Designing a nanobody against a DUF1659 protein

The target is a DUF1659 domain-containing protein from Sphingomonadales.

Target sequence: MSELSFKIGAFNAETRAVSVTFTSGEIVHKRDVNAVLKADGSYDKTATKARVEEVAMGVAHKIDAGVITAAPADPAPSDD

Starting nanobody, numbered sequentially along the chain: EVQLVESGGGLVQAGGSLRLSCVASGIAISNRPMAWYRQPPGNERDWVATIVGGWAIYADSVKGRFTVSRDNAKNTLYLQMNSLEPEDTATYYCWDRNLNIWGQGTLVTVSS

Co-folded model of the target and the binder:
Amino acid sequence: MSELSFKIGAFNAETRAVSVTFTSGEIVHKRDVNAVLKADGSYDKTATKARVEEVAMGVAHKIDAGVITAAPADPAPSDD
Amino acid sequence: EVQLVESGGGLVQAGGSLRLSCVASGIAISNRPMAWYRQPPGNERDWVATIVGGWAIYADSVKGRFTVSRDNAKNTLYLQMNSLEPEDTATYYCWDRNLNIWGQGTLVTVSS
């Protein structure tokens, strides 16, 4: 059985999104996910986490399909 | 008449372990998208873990400590909880995504 987890980063009030890092073995996939806001416009951490869980199911599917893969093993630093 | 019945909750010391069971009746659970949620006292239900296809997906707060699995022969979904913390105190619920049905919940209390 494959495992996937995610870590939700800081809420960005300008974009109204959170950064999310999905991890499965050697695969590390990062993307922004639109946050869920409460009626007063504040960040809803619990509802956003539920939304990210839905996104995670899509990430798992894309890993199975070979669309999302591990980075190449060459660790050359980006110098431009 | 599909039912989910959780069991295995109780009082456990911090650092301890507990295994929850969710027995399904009226459906076969194999390959179905199912999840564990928890509701801490005075708070909303919070997602814990999902099992779907060949995948287990975990909330960051429980990764490495909790393991979701199922036994198709027993028609039972499990949540193995290790390294329990007082913050894990909650009523734990089993959920079937396709039918949107919940069990009655099982209370887990972690004492410090």
């Amino acid at each position: 059985m494959s495992e996937l987890s995610f870590k939700i980063g800081a809420f960005n009030a300008e974009t109204r999104a959170v950064s999310v890092t999905f991890t499965s073995g050697e695969i590390v996939h990062k993307r922004d996910v639109n946050a869920v806001l409460k009626a007063d416009g504040s960040y809803d951490k619990t509802a956003t986490k539920a939304r990210v869980e839905e996104v995670a199911m899509g990430v798992a599917h894309k890993i199975d399909a070979g669309v999302i893969t591990a980075a190449p093993a060459d660790p050359a630093p980006s110098d431009d | 008449e599909v039912q989910l019945v959780e069991s295995g909750g109780g009082l456990v010391q911090a650092g301890g372990s507990l295994r929850l069971s969710c027995v399904a009746s009226g459906i076969a659970i194999s390959n179905r998208p199912m999840a564990w949620y928890r509701q801490p006292p005075g708070n909303e239900r919070d997602w814990v873990a999902t099992i779907v296809g060949g995948w287990a997906i975990y909330a960051d707060s429980v990764k490495g400590r909790f393991t979701v699995s199922r036994d198709n022969a027993k028609n039972t979904l499990y949540l193995q909880m290790n390294s329990l913390e007082p913050e894990d105190t909650a009523t734990y619920y089993c959920w079937d995504r396709n039918l949107n049905i919940w069990g009655q919940g099982t209370l887990v209390t972690v004492s410090s």

All structures and changes in binding described here are predicted by computation, not measured.

1. What do A28T in CDR1, A56I in CDR2 and R97Y in CDR3 do to the starting design? Result: They are predicted to impair binding severely, and no reliable complex emerges. Binder A28 has no steady contact, but binder A56 touches target M1 and forms backbone hydrogen bonds with target S2 and L4. Binder R97 makes a salt bridge to target E54, which tyrosine cannot replace. Any of the mutations could contribute, and the starting design remains the running best.

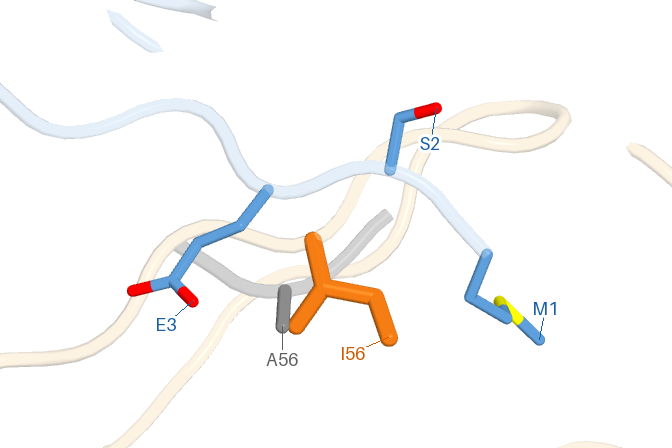
A56I beside target M1, S2 and E3, with the old side chain in gray, the new one in orange and target residues in blue. Dashes in these pictures mark polar contacts in a single prediction; some don't hold up in repeat predictions, and the text doesn't count them.

2. How does the design fare with G54K, I57Y and Y58F, all in CDR2? Result: Binding is predicted to be greatly impaired, with no dependable placement of the binder. Its G54 and Y58 normally hydrogen-bond to the backbone of the target's first strand, while its I57 nestles among target L4, F6, A56 and M57. Tyrosine may be too bulky for that hydrophobic site, or the loop may need glycine's flexibility. The mutations are dropped.

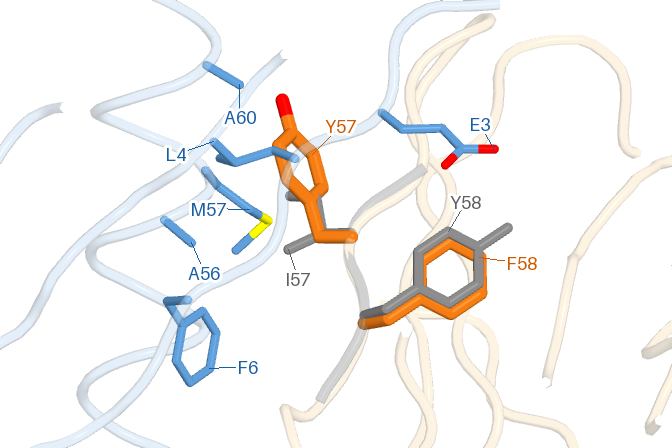
I57Y and Y58F overlaid on the earlier pose, with target E3, L4, F6, A56, M57 and A60.

3. What follows from T50K alone, in CDR2? Result: It is predicted to impair binding and is not kept. Binder T50 hydrogen-bonds to target E53, whereas the lysine forms a salt bridge with target E54 and lies against target M57. The binder shifts, gaining some contacts but losing the salt bridge from its D46 to target K49 and the contact of its W47 with target F6. The new charge pair apparently does not repay that rearrangement.

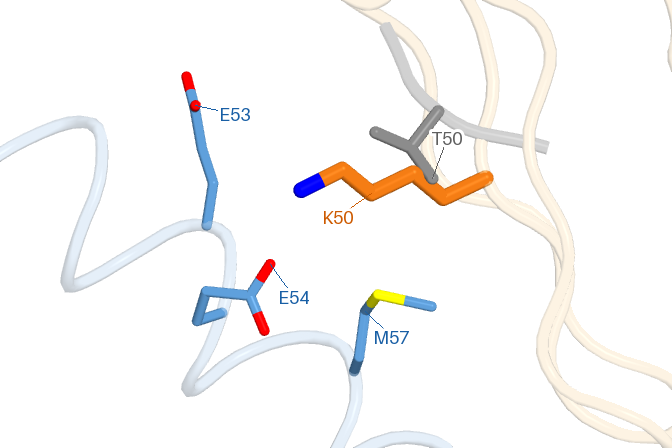
T50K with target E53, E54 and M57.

4. What happens when A56R and I57A in CDR2 accompany R97D in CDR3? Result: The prediction is a large impairment, without a trustworthy bound structure. Alanine at binder position 57 would leave space that isoleucine fills beside target L4 and F6. Aspartate at binder position 97 would face target E54 with a like charge. Both are plausible causes, though neither can be separated from A56R, and the running best is unchanged.

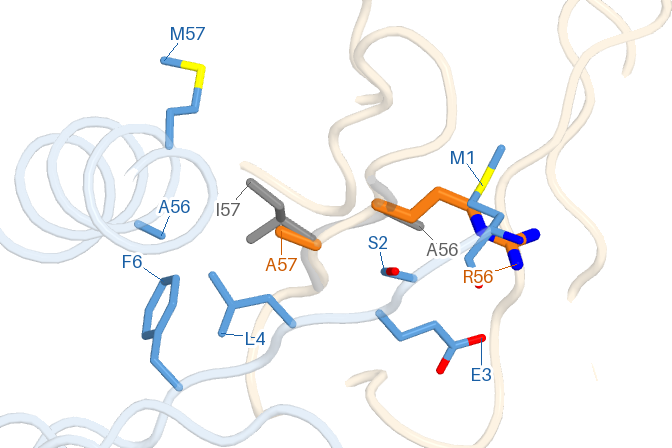
A56R and I57A overlaid on the earlier pose, with target M1, S2, E3, L4, F6, A56 and M57.

5. What is the effect of A59P in CDR2? Result: It is predicted to improve binding, and the variant becomes the running best. The alanine only grazes target K49, while the proline rests against it. On either side, binder Y58 and D60 gain backbone hydrogen bonds with target F6. Proline restricts the backbone, so it may hold this segment in a shape that extends its pairing with the target strand.

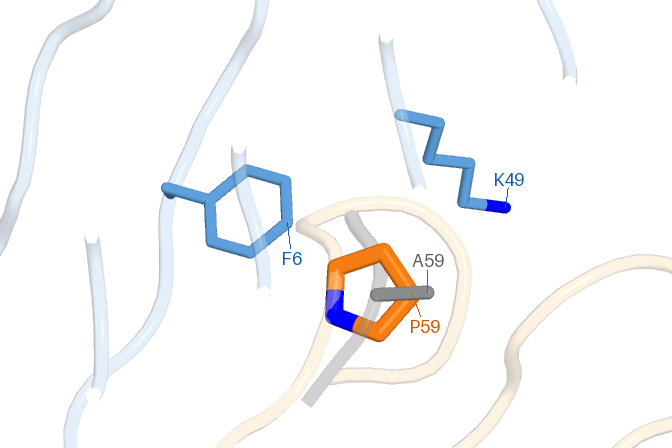
A59P with target F6 and K49.

6. What does the neighbouring mutation Y58D do? Result: This single change is predicted to impair binding sharply, leaving the complex uncertain, and is discarded. Binder Y58 lies against target E3 and bonds through its backbone to target L4 and F6. Aspartate could in principle keep those bonds, but it removes the ring, brings a negative charge near E3 and is less suited to a strand. Side chains evidently matter even where backbones pair.

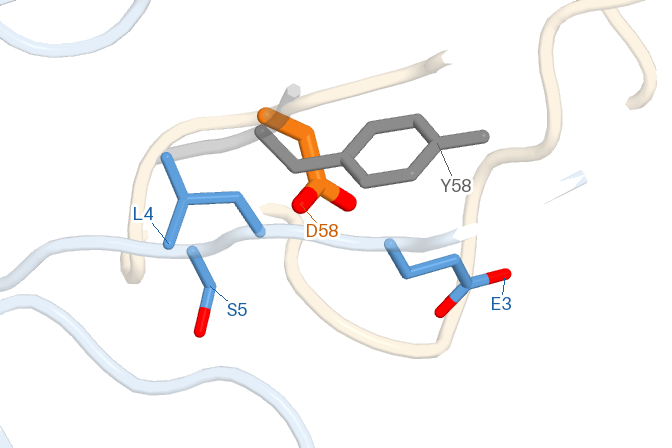
Y58D overlaid on the earlier pose, with target E3, L4 and S5.

7. How do G54Y and I57S in CDR2 compare with the running best? Result: They are predicted to impair binding greatly, and no credible arrangement is found. Serine is small and polar, a poor chemical match for target L4, F6, A56 and M57 around binder I57. Tyrosine may also strain the loop where binder G54 bonds to target S2. The trial cannot distinguish these explanations, and both mutations are dropped.

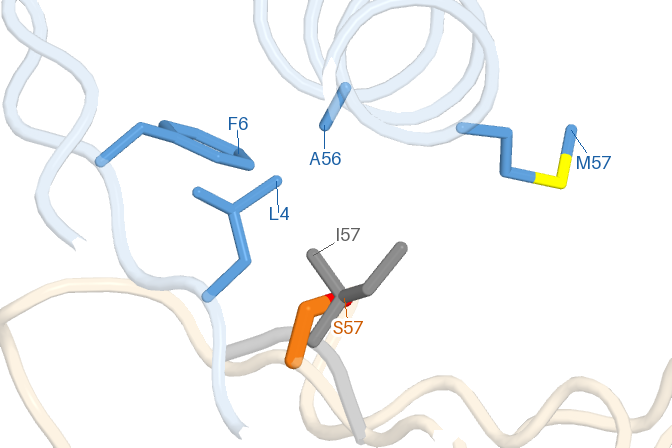
I57S overlaid on the earlier pose, with target L4, F6, A56 and M57.

8. What comes of combining V52T, A56K and I57Q in CDR2? Result: A severe impairment is predicted, with no reliable binding position. Binder V52 ordinarily touches target M57, and binder A56 sits beside target M1. Glutamine at binder position 57 would put a polar amide in the hydrophobic site between the target's strand and helix. That is a reasonable suspect, but it is not tested alone. The running best stands.

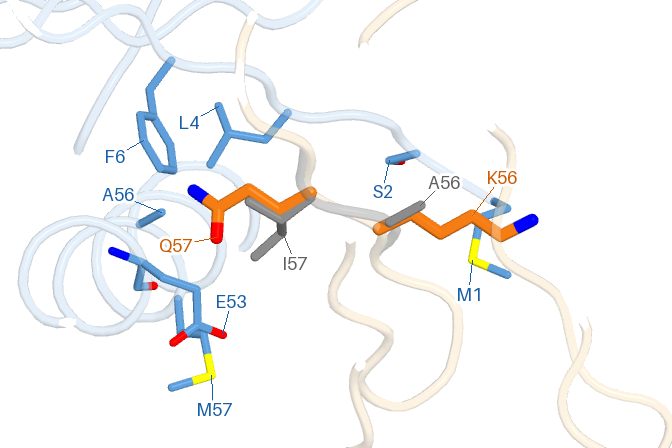
I57Q and A56K overlaid on the earlier pose, with target M1, S2, L4, F6, E53, A56 and M57.

9. What if P59A in CDR2 is paired with R97F in CDR3? Result: The pair is predicted to impair binding heavily, and the complex cannot be modelled with confidence. Binder P59 rests on target K49, and in the running best binder R97 touches target M57 and forms a salt bridge with target E53. Since the starting design has a defined interface with alanine at 59, losing the arginine probably adds to the damage. Neither mutation is kept.

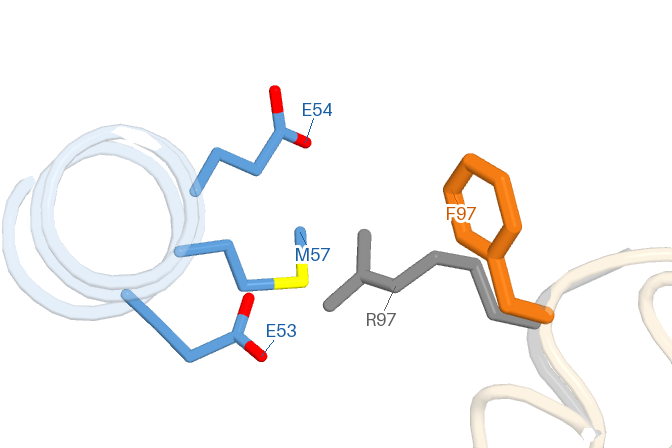
R97F overlaid on the earlier pose, with target E53, E54 and M57.

10. What do two CDR2 leucines, T50L and A56L, bring? Result: Together they are predicted to improve binding, giving a new running best. Binder L50 gives up threonine's hydrogen bond to target E53 and meets target M57, which binder I57 no longer touches. Binder L56 keeps its backbone bonds and reaches target E3 as well as M1. Binder P59 gains contact with target F6, and binder W47 adds a hydrogen bond to the backbone of target K49. Extra nonpolar contact may explain the gain, though neither leucine can be credited alone.

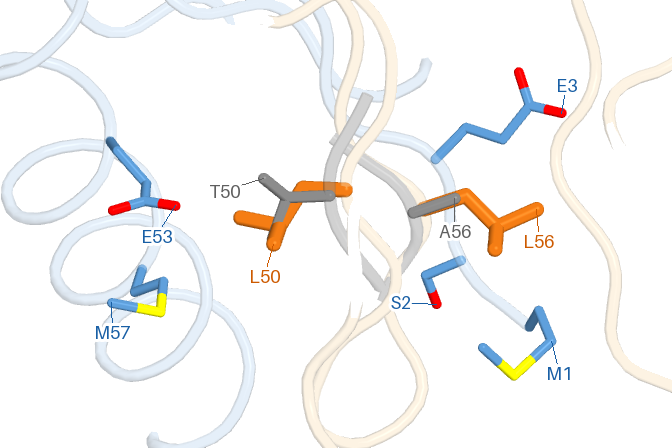
A56L and T50L with target M1, S2, E3, E53 and M57.

11. Does G53R in CDR2 make a difference? Result: It is predicted to leave binding about the same, and the running best keeps its glycine. That glycine has no steady contact, and the arginine only brushes target M1, M57 and H61. The position seems to have room for a long side chain but to offer arginine no firm partner.

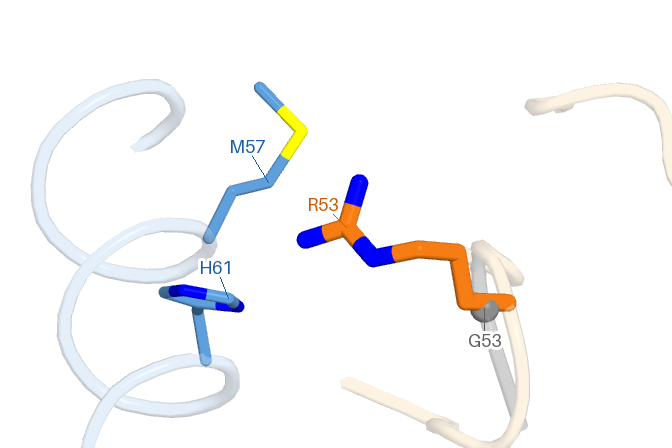
G53R with target M57 and H61.

12. How do W55V, L56T and P59M in CDR2 fare? Result: They are predicted to impair binding greatly and are set aside. Binder W55 spans target S2, E3, L4, S24, A60, I63 and D64, and hydrogen-bonds to D64. Valine loses that bond and the contacts with S2, E3 and S24. Binder T56 no longer reaches target E3, and binder M59 has no steady contact where proline met target F6 and K49. Binder D46 also ends up near the like charge of target E53. The cost is probably spread over several of these changes.

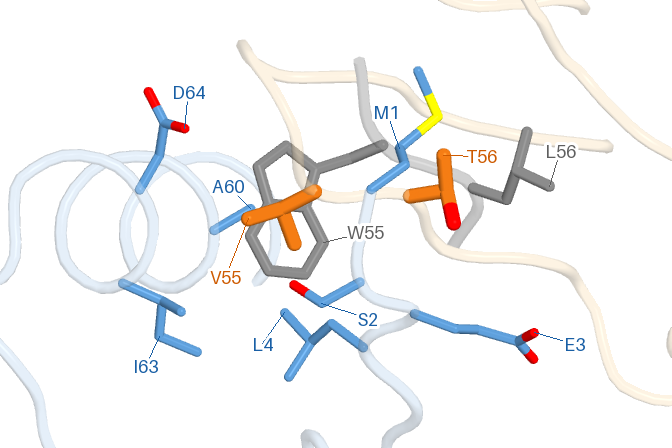
W55V and L56T with target M1, S2, E3, L4, A60, I63 and D64.

13. What happens with W55Y on its own? Result: Binding is predicted to be severely impaired, with no convincing complex, so the tryptophan stays. Tyrosine is also aromatic and can donate a hydrogen bond, but its ring is smaller and its donor sits elsewhere. It probably cannot both bridge target L4, A60 and I63 and bond to target D64 as binder W55 does.

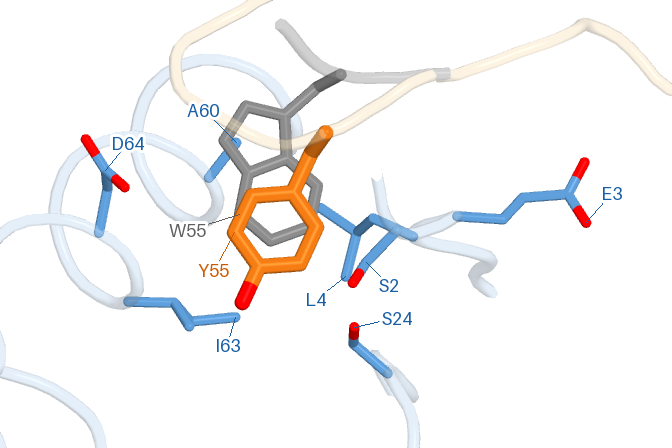
W55Y with target S2, E3, L4, S24, A60, I63 and D64.

14. What is the outcome of V52T and G53R in CDR2 with N98G in CDR3? Result: The set is predicted to impair binding and is not carried forward. Binder T52 touches target M57 as valine does, binder R53 only skims target M1, and binder position 98 has no steady contact before or after. Binder L56 loses its contact with target E3, but these small differences do not clearly explain the result.

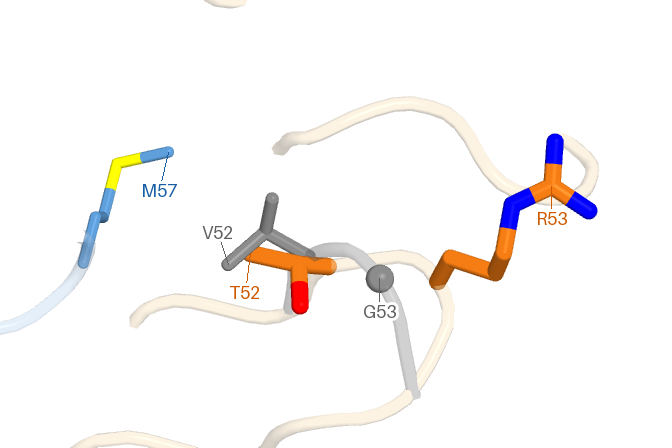
V52T and G53R with target M57.

15. How does the design respond to L56Y and I57T in CDR2 with W95Y in CDR3? Result: A large impairment is predicted, and the binder's placement becomes uncertain. In the running best, binder L56 covers target M1 and E3, binder I57 meets target L4 and A56, and binder W95 lies against target E53. Threonine again makes position 57 more polar, but either tyrosine could also be responsible. All three mutations are dropped.

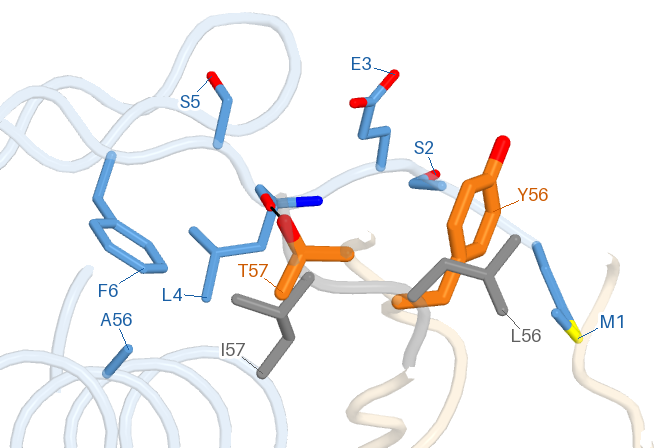
L56Y and I57T overlaid on the earlier pose, with target M1, S2, E3, L4, S5, F6 and A56.

16. What about Y58P and P59A in CDR2 together with R97Y in CDR3? Result: They are predicted to impair binding drastically, yielding no dependable structure. Proline lacks a backbone NH, so at binder position 58 it would likely disrupt pairing with target L4 and F6. The other mutations remove the proline beside target K49 and the arginine that bridges to target E53 and E54. Each could contribute, and the running best is retained.

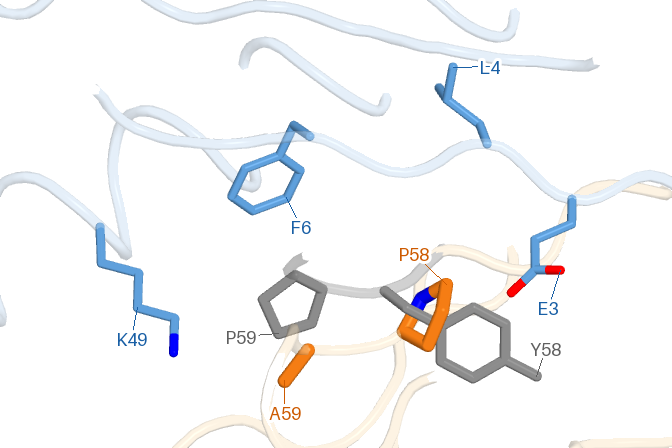
Y58P and P59A overlaid on the earlier pose, with target E3, L4, F6 and K49.

17. What do S30R and P33N in CDR1 do alongside V52T in CDR2? Result: They are predicted to improve binding, and all three enter the running best. Binder position 30 has no steady contact with either side chain. Binder N33 just reaches target M57, which the proline does not, while binder T52 touches M57 more lightly than valine. The contacts do not explain the gain. Because V52T also appears in impaired variants, it cannot be called helpful by itself.

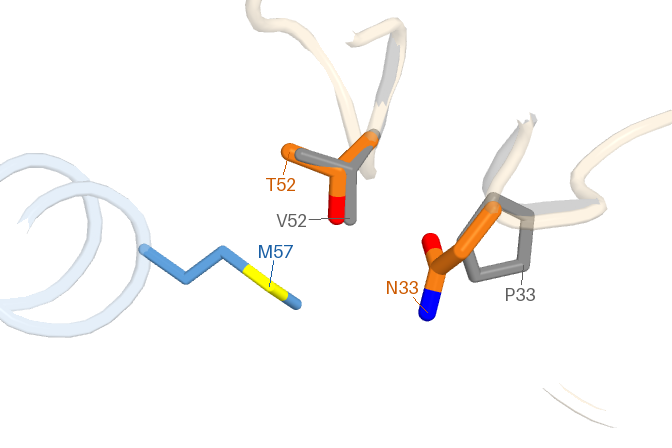
V52T and P33N with target M57.

18. What happens when L50T and P59A restore two starting residues in CDR2? Result: The reversal is predicted to impair binding and is not kept. Binder T50 regains its hydrogen bond to target E53 but gives up leucine's contact with target M57. Binder A59 leaves target F6 and only grazes K49. Hydrogen bonds from binder Y58 and W47 to the backbones of target F6 and K49, respectively, also disappear. This supports the leucine and proline as a pair without separating their effects.

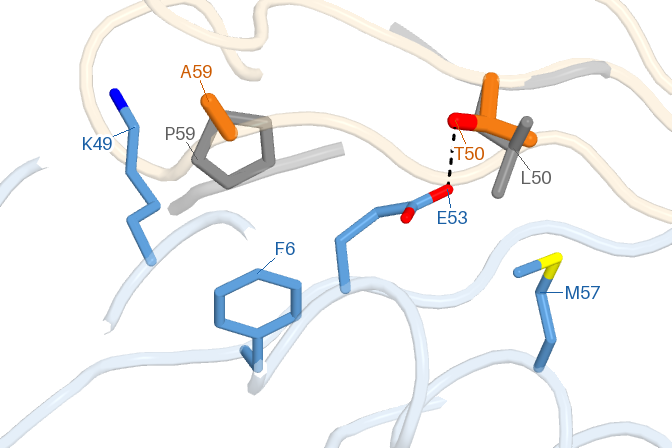
L50T and P59A with target F6, K49, E53 and M57.

The overall best is the design from trial 17, carrying S30R, P33N, T50L, V52T, A56L and A59P. It is predicted to bind far better than the starting design, and its interface is modelled with confidence.

Final sequence: EVQLVESGGGLVQAGGSLRLSCVASGIAIRNRNMAWYRQPPGNERDWVALITGGWLIYPDSVKGRFTVSRDNAKNTLYLQMNSLEPEDTATYYCWDRNLNIWGQGTLVTVSS

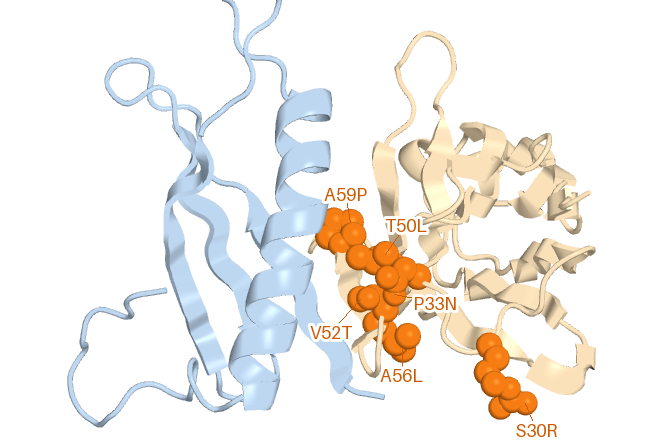
The final complex, with the target in pale blue, the binder in pale orange and side chains that differ from the start as orange spheres.

The predictions favor a binder whose CDR2 runs along the target's first strand, with binder G54, L56, Y58 and D60 making backbone hydrogen bonds to target S2, L4 and F6. Proline at binder position 59 appears to support this pairing. Tryptophan is favored at binder position 55, spanning strand and helix and bonding to target D64, and tyrosine at 58, against target E3.

They also favor aliphatic side chains at binder positions 50, 56 and 57: leucine against target M57, leucine over target M1 and E3, and isoleucine among target L4, F6 and A56. Along the helix, binder W47 meets target K49 and E53, binder D46 pairs with target K49, and binder R97 pairs with target E53 and E54.

Single mutations argue against lysine at binder position 50, tyrosine at 55 and aspartate at 58. Every variant that replaces binder G54, I57 or R97 is also predicted to bind far worse, though always with other mutations present, so the case for preserving those residues is suggestive rather than isolated.